Biochemist: The target is a MEDS domain-containing protein: MGEVRQFQICYEGELTVGVSHVMRKLGAEPNFDQSWTVFLPAGRHSAPLVRYIRSHISHEARILVACTQFTTARDFLLVRHSLTPNADYSELHDAVHRLGVVVHLPFESTFVIQSDDRTDVQTLGRALSELCPDEELMLTGISHDWSFCNSGMSRMFVAGDAEYAQFRAF

The starting design is an 80-residue minibinder: MRILLEVVDATDAKSKKRAIGLSGDAVTPAFVYFNSEEAVEKFKKRGTRLFKRMLKMVPKSKKYSLVFTDLDTGEILEIN

The predicted pose of the binder on its target:
Amino acid sequence: MGEVRQFQICYEGELTVGVSHVMRKLGAEPNFDQSWTVFLPAGRHSAPLVRYIRSHISHEARILVACTQFTTARDFLLVRHSLTPNADYSELHDAVHRLGVVVHLPFESTFVIQSDDRTDVQTLGRALSELCPDEELMLTGISHDWSFCNSGMSRMFVAGDAEYAQFRAF
Amino acid sequence: MRILLEVVDATDAKSKKRAIGLSGDAVTPAFVYFNSEEAVEKFKKRGTRLFKRMLKMVPKSKKYSLVFTDLDTGEILEIN
Repeated sequence: MGEVRQFQICYEGELTVGVSHVMRKLGAEPNFDQSWTVFLPAGRHSAPLVRYIRSHISHEARILVACTQFTTARDFLLVRHSLTPNADYSELHDAVHRLGVVVHLPFESTFVIQSDDRTDVQTLGRALSELCPDEELMLTGISHDWSFCNSGMSRMFVAGDAEYAQFRAF
Repeated sequence: MRILLEVVDATDAKSKKRAIGLSGDAVTPAFVYFNSEEAVEKFKKRGTRLFKRMLKMVPKSKKYSLVFTDLDTGEILEIN
């Protein structure tokens, strides 16, 4: 008997009918902006989910899928915030970089951080939210089961291991 | 508004009691900040739908609760 897994889906790109369709098929619900949360049966993993979502998209998009880690002993932190045109996020992003080793991703508002910081999510989230009071913000622990795609038409790059992610996140 | 979203294993009263009020016992510790009450209410409705779908996938021997904690007021919303 496997347990249910929670995934966060982060998207940056055009919101087409295909995107809405695939999220509905997954049973995913938007949390804010271009991100969704979904619960799936055990045995599901981030990389196949990225591929599945990508198959419904015919244009350039950035897709990240990450499994939420259910313990205080988390492998990574996921930070995602909403975007306002012409806003200055330098203070927020500087604070994110101080949380640990930030994986270099092609997202404007989504960060994966390899962190040995054991500060609870409430304390970290409160501090970050004060740096972006006009934005919505999500902070959660995730496992090493996370993957992303940054390809226009023909390629998918998947990272789901901290060692692999550091190598690929230049 | 600062919301802590938690899915709590409430299979027995002892586990549920430990989990409510302490994020360390929660199974999905996530901080979510929304900039309006309207956004918070939308998120709670969506979270409820997600939670009900999740319940269809879990073993009947397991009992979970969805808990939203308003970190500014201390208000707790529990959904079974």

How does it sit?

Structural biologist: Its second strand pairs with a target strand, binder F31 and Y33 making backbone hydrogen bonds to target L139 and L137. Its second helix lays L50, M54 and M57 against target F39, while binder R49 and R53 form salt bridges with target E29. However plausible, all these structures and binding effects are computed rather than measured.

Biochemist: Taking that as the working design, would the V27Y/F31N/L50Y variant bind better or worse?

Structural biologist: Far worse, by prediction, with no reliable pose. Binder V27 rested on target F70, F31 on the target helix from V121 to S129, and L50 on target E29, T37 and F39. Either added bulk or the lost ring could be responsible.

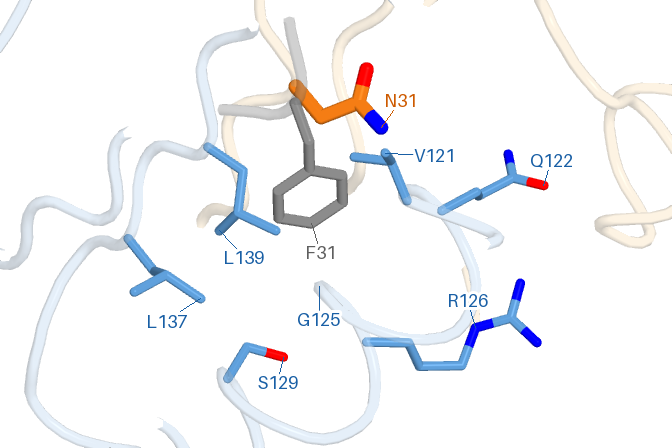
F31N near target V121, G125, R126 and S129, with the old side chain gray, the new one orange and target residues blue. Each close-up shows one of several predicted models, with close polar atoms joined by dashes; only those that persist from model to model count as bonds in the text.

Biochemist: Is Y33F expected to increase affinity?

Structural biologist: No, a large decrease is expected, and the binder's placement becomes uncertain. The tyrosine lay against target S129, P133 and E135 and hydrogen-bonded to the P133 backbone. Phenylalanine lacks only the hydroxyl, suggesting that a polar link to this target loop matters.

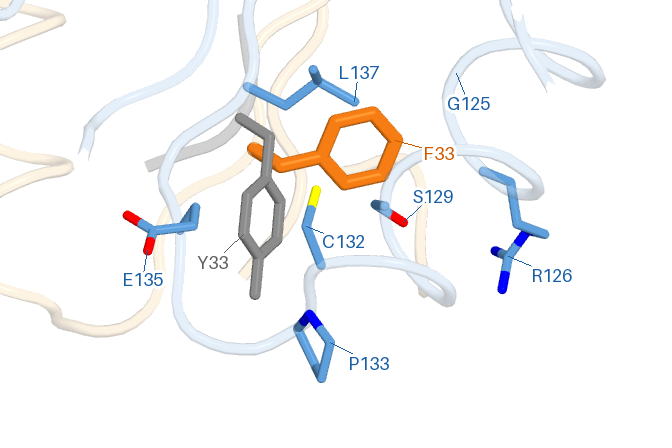
Y33F beside target S129, P133 and E135.

Biochemist: True or false: R46I/L50V/P59T would cost some binding.

Structural biologist: True, the predicted loss is large, and no convincing complex forms. Binder R46 leaned on target E29 and P30, near L50's patch, while P59 only grazed target M1. Isoleucine and valine branch close to the backbone and may suit the binder's helix poorly, but neither swap is isolated.

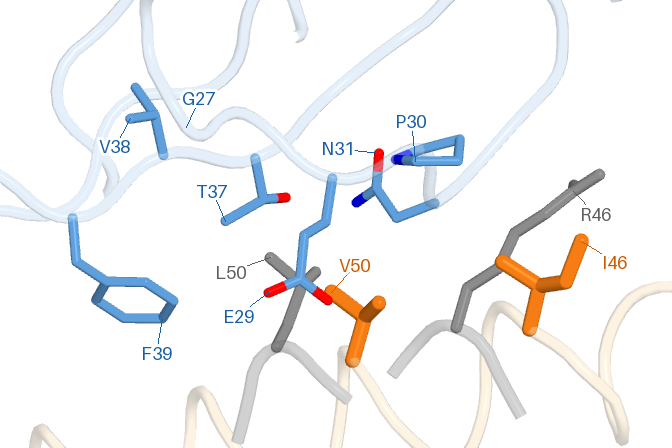
L50V and R46I opposite target E29, P30, T37 and F39.

Biochemist: Would A30L/N35D/M57A bind better or worse than the working design?

Structural biologist: Much worse in the model, with no settled pose. Binder A30 had little contact, N35 hydrogen-bonded to the backbone of target D134, and M57 covered target F39, L40 and P41. Aspartate may be repelled by the acidic loop, and alanine probably leaves that hydrophobic patch bare.

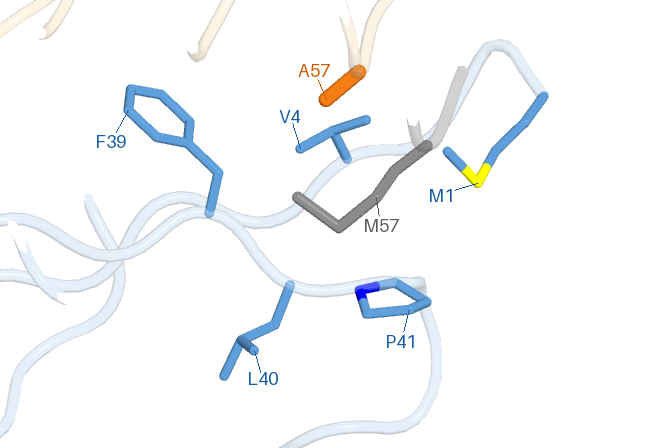
M57A beside target F39, L40 and P41.

Biochemist: Should G24R/A30G/F31H/A39L raise affinity?

Structural biologist: No, a steep fall is predicted, without a dependable placement. Binder G24, A30 and A39 made little or no contact, so suspicion falls on replacing F31 with a more polar ring against the target helix. Glycine could also loosen the pairing strand.

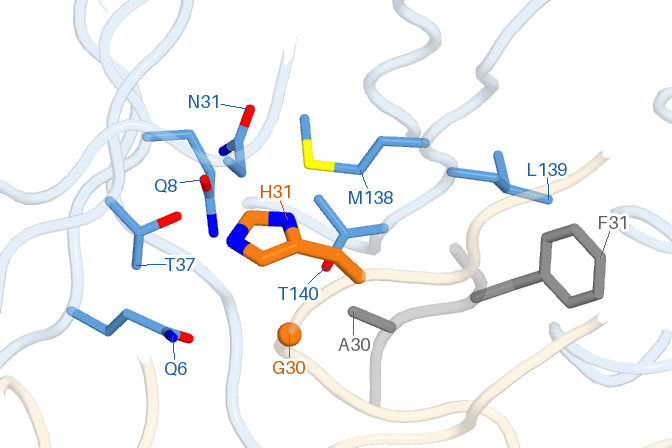
F31H and A30G, with the variant laid onto the earlier design's pose, near target M138, L139 and T140.

Biochemist: True or false: F31Q alone would weaken binding.

Structural biologist: True, predicted binding drops sharply and no clear pose remains. Glutamine could in principle keep the backbone bond to target L139, so the likely loss is the aromatic face against target V121, G125, R126 and S129.

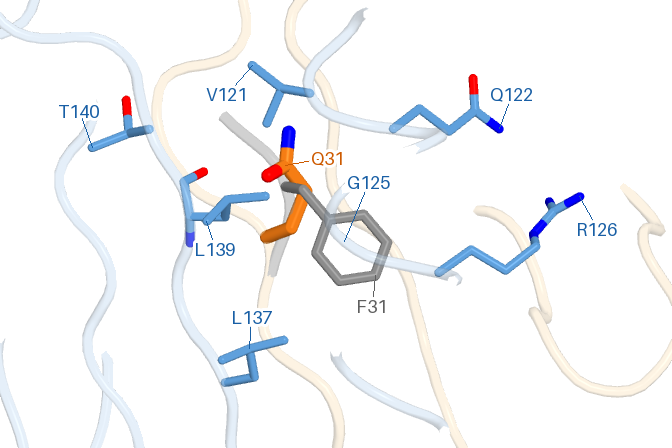
F31Q among target V121, G125, R126 and L139.

Biochemist: Is L4H/F34Y/L50K better or worse?

Structural biologist: It is predicted to be far worse, and cannot be placed reliably. Binder L4 touched target Q122, and F34 touched target F32 and E136. All three swaps add polarity at packing positions. Lysine at 50 might welcome target E29, but would also bring charge beside target F39.

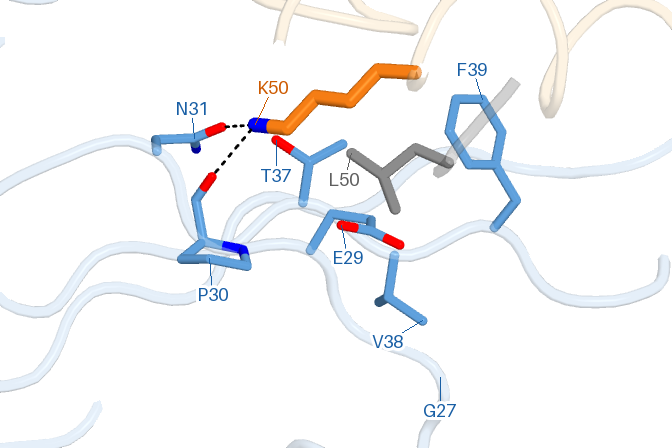
L50K facing target E29, T37 and F39.

Biochemist: Is L71F expected to strengthen binding?

Structural biologist: No, a large loss is expected, with no trustworthy pose. This binder loop leucine rested against target Q122. A rigid ring may not fit there, though that modest contact hardly explains so large an effect.

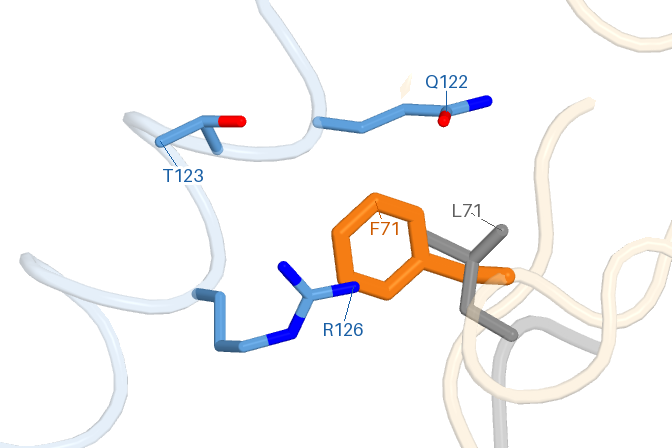
L71F near target Q122, T123 and R126.

Biochemist: True or false: A26R/R46H/L50V would give up binding.

Structural biologist: True, a great deal by prediction, leaving the pose unresolved. Binder A26 only brushed target F70. Changing R46 and L50 again disturbs residues that sat against target E29 and its neighbours, which suggests that patch matters without showing which swap hurts.

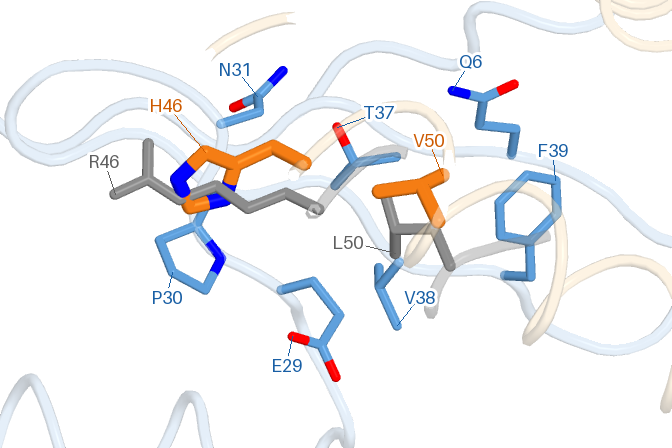
L50V and R46H near target E29, P30 and F39.

Biochemist: Would N35K bind better or worse?

Structural biologist: Far better, by prediction, and it becomes the working design. Lysine keeps the hydrogen bond to the backbone of target D134 and now lies along D134 and E136. Its length and positive charge plausibly suit that acidic loop. Elsewhere, binder Y64 meets target M1, and binder L71 gains a backbone hydrogen bond to target R126.

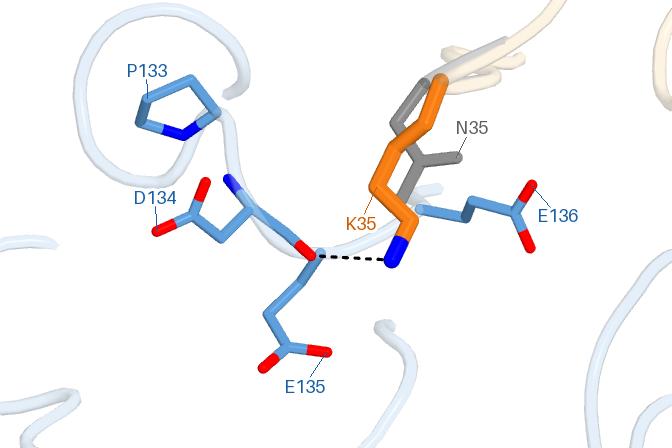
N35K beside target D134, E135 and E136.

Biochemist: With K35 carried forward, should M54N increase affinity?

Structural biologist: No, a large decrease is expected, and the complex is no longer well defined. Methionine nestled against target M1, V4 and F39. Asparagine is probably too short and polar for that greasy patch.

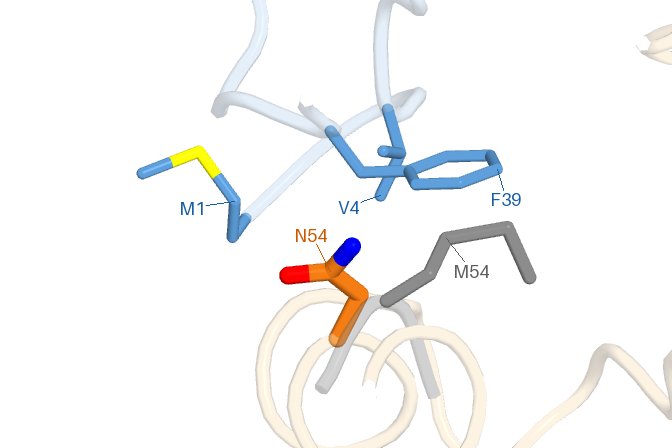
M54N facing target M1, V4 and F39.

Biochemist: True or false: F31Y would cost binding.

Structural biologist: True, the computed loss is large. The backbone bond to target L139 survives, but the ring's packing with target G125, R126, S129 and L137 disappears. Binder R2, L4 and T28 also lose contacts with target S129, Q122 and Q6, respectively. The extra hydroxyl seems hard to accommodate in this design.

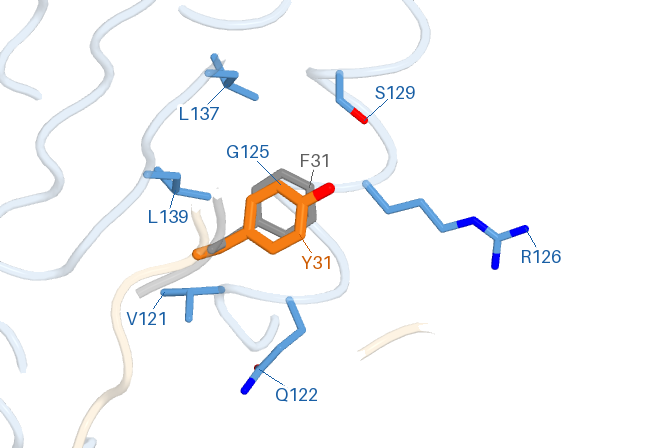
F31Y among target G125, R126, S129 and L137.

Biochemist: Does F34H come out better or worse?

Structural biologist: Far worse in the prediction. Histidine hydrogen-bonds to target E136 but gives up packing against it and target F32. Binder V32 also leaves target F32, K35 loses its packing with target D134, and T28 its bond to target Q6. The new polar bond apparently cannot replace the hydrophobic contact.

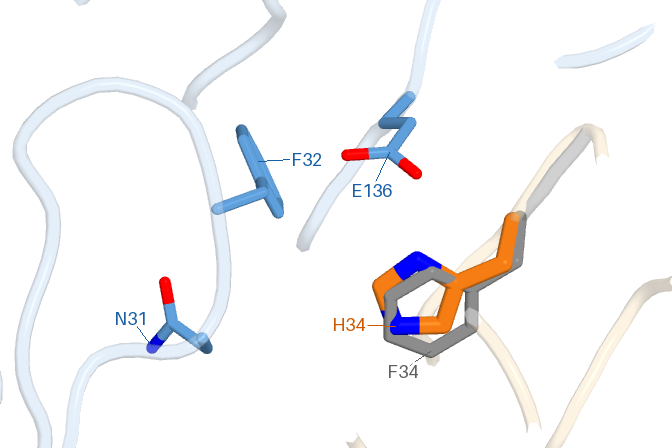
F34H near target N31, F32 and E136.

Biochemist: Is V7L/P29Q/F31Y expected to raise affinity?

Structural biologist: Yes, an increase is expected, making this the working design. Binder L7 reaches target F39 as well as M1. Q29 keeps the backbone bond to target T140, touches V121 and adds backbone pairing with G141. Binder V27 trades packing for a backbone bond with target F70. Y31 now sits snugly against the target helix and hydrogen-bonds to its S129.

Tyrosine alone was costly, so its effect depends on its companions. Replacing proline frees a backbone NH and may let the strand settle differently, though no single swap can take the credit.

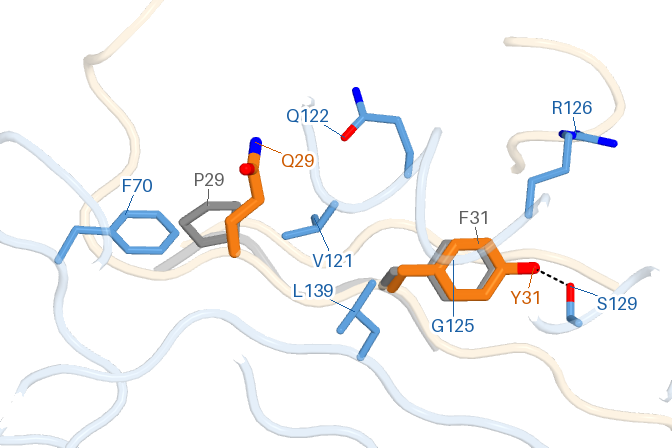
F31Y and P29Q with target F70, V121, S129 and L139.

Biochemist: True or false: R2E/R49Y/Y64L would lose binding.

Structural biologist: True, a heavy loss is predicted, with no credible pose. Binder R2 sat close to the like-charged target R126, so glutamate looks reasonable. But R49Y removes a salt bridge to target E29, and Y64L removes a ring from beside target M1. Their effects cannot be separated.

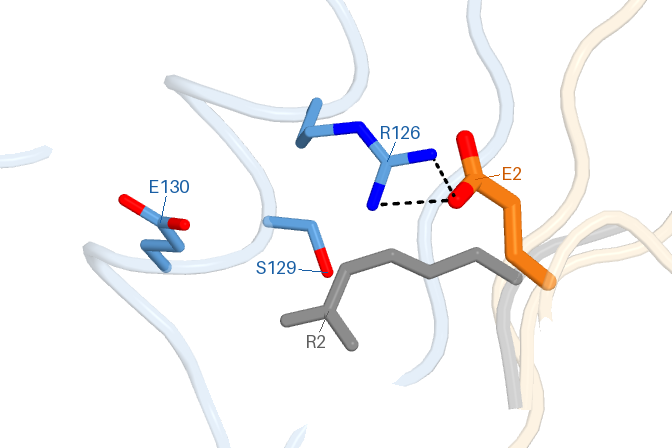
R2E near target R126, S129 and E130.

Biochemist: Would L7V/T28S/Y31F/Y33N bind better or worse?

Structural biologist: Better, as modelled, and all four swaps enter the working design. Binder positions 7 and 31 revert, V7 touching target M1 and F31 touching target G125 and L139. S28 keeps the hydrogen bond to target Q6. N33 stays paired with target L137 and bonds to the backbone of E135 instead of P133, perhaps supplying the polar link that phenylalanine could not.

Binder R2 also regains a hydrogen bond to target S129. Several packing contacts vanish, however, so the contacts don't fully explain the gain.

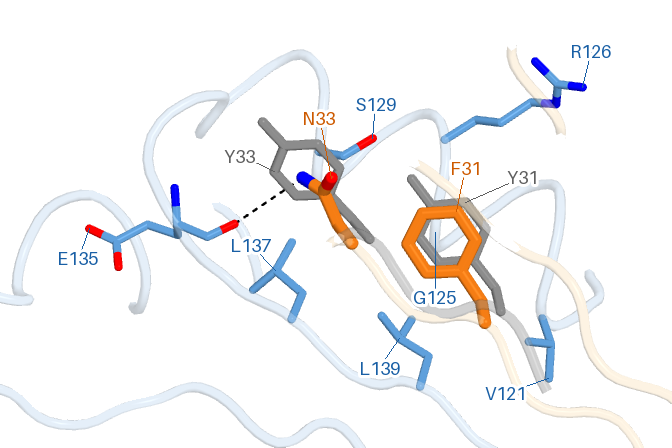
Y31F and Y33N beside target G125, E135, L137 and L139.

Biochemist: Should P59H increase affinity?

Structural biologist: No, a decrease is expected. Proline's packing against target E3 gives way to a backbone hydrogen bond. Binder F31 and V32 gain some packing, but Q29 loses its pairing with target G141, and N33 its bond to target E135. Proline may steady the loop and, indirectly, the distant strand.

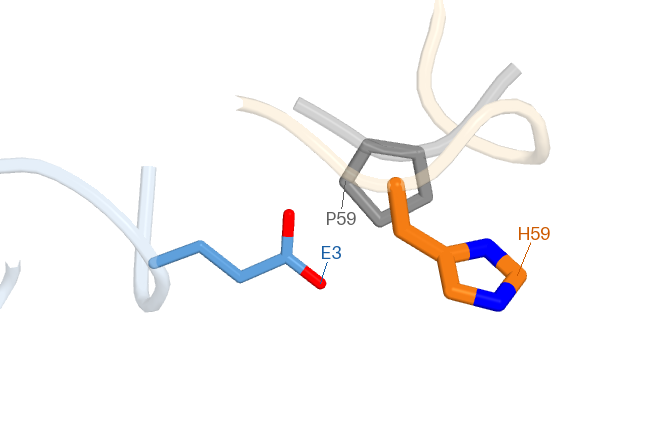
P59H beside target E3.

Biochemist: Which design is best overall?

Structural biologist: The one carrying T28S/P29Q/Y33N/N35K, predicted to bind far better than the start, with a confidently modelled interface: MRILLEVVDATDAKSKKRAIGLSGDAVSQAFVNFKSEEAVEKFKKRGTRLFKRMLKMVPKSKKYSLVFTDLDTGEILEIN

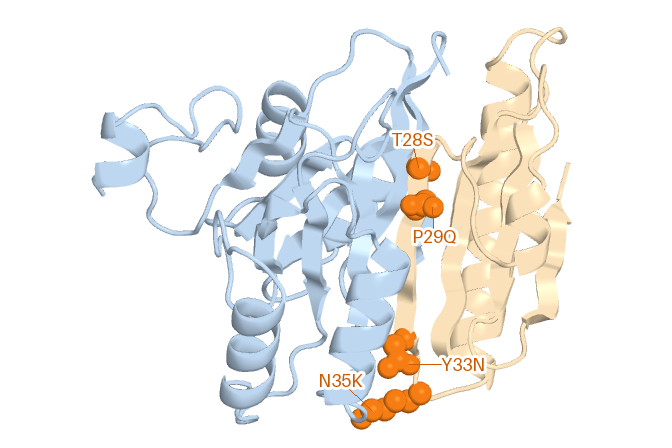
The final complex, with the target pale blue, the binder pale orange and side chains that differ from the start as orange spheres.

Biochemist: So what does this target want from a binder?

Structural biologist: The predictions favor a strand that pairs with target G141, L139 and L137 through binder positions 29, 31 and 33. They favor phenylalanine at 31 against the target helix, a hydrogen-bonding side chain at 33, phenylalanine at 34 against target F32, and lysine at 35 by the acidic loop, the clearest single gain. Glutamine at 29 and serine at 28 fit too, though they arrived with other swaps.

On the binder's helix, the predictions favor hydrophobic side chains around target V4 and F39, most clearly M54 and probably L50 and M57, with arginines facing target E29. They argue against small polar residues at binder 31 or 54, histidine at 34 or 59, and phenylalanine at 33 or 71. Tyrosine at 31 is tolerated only alongside other changes.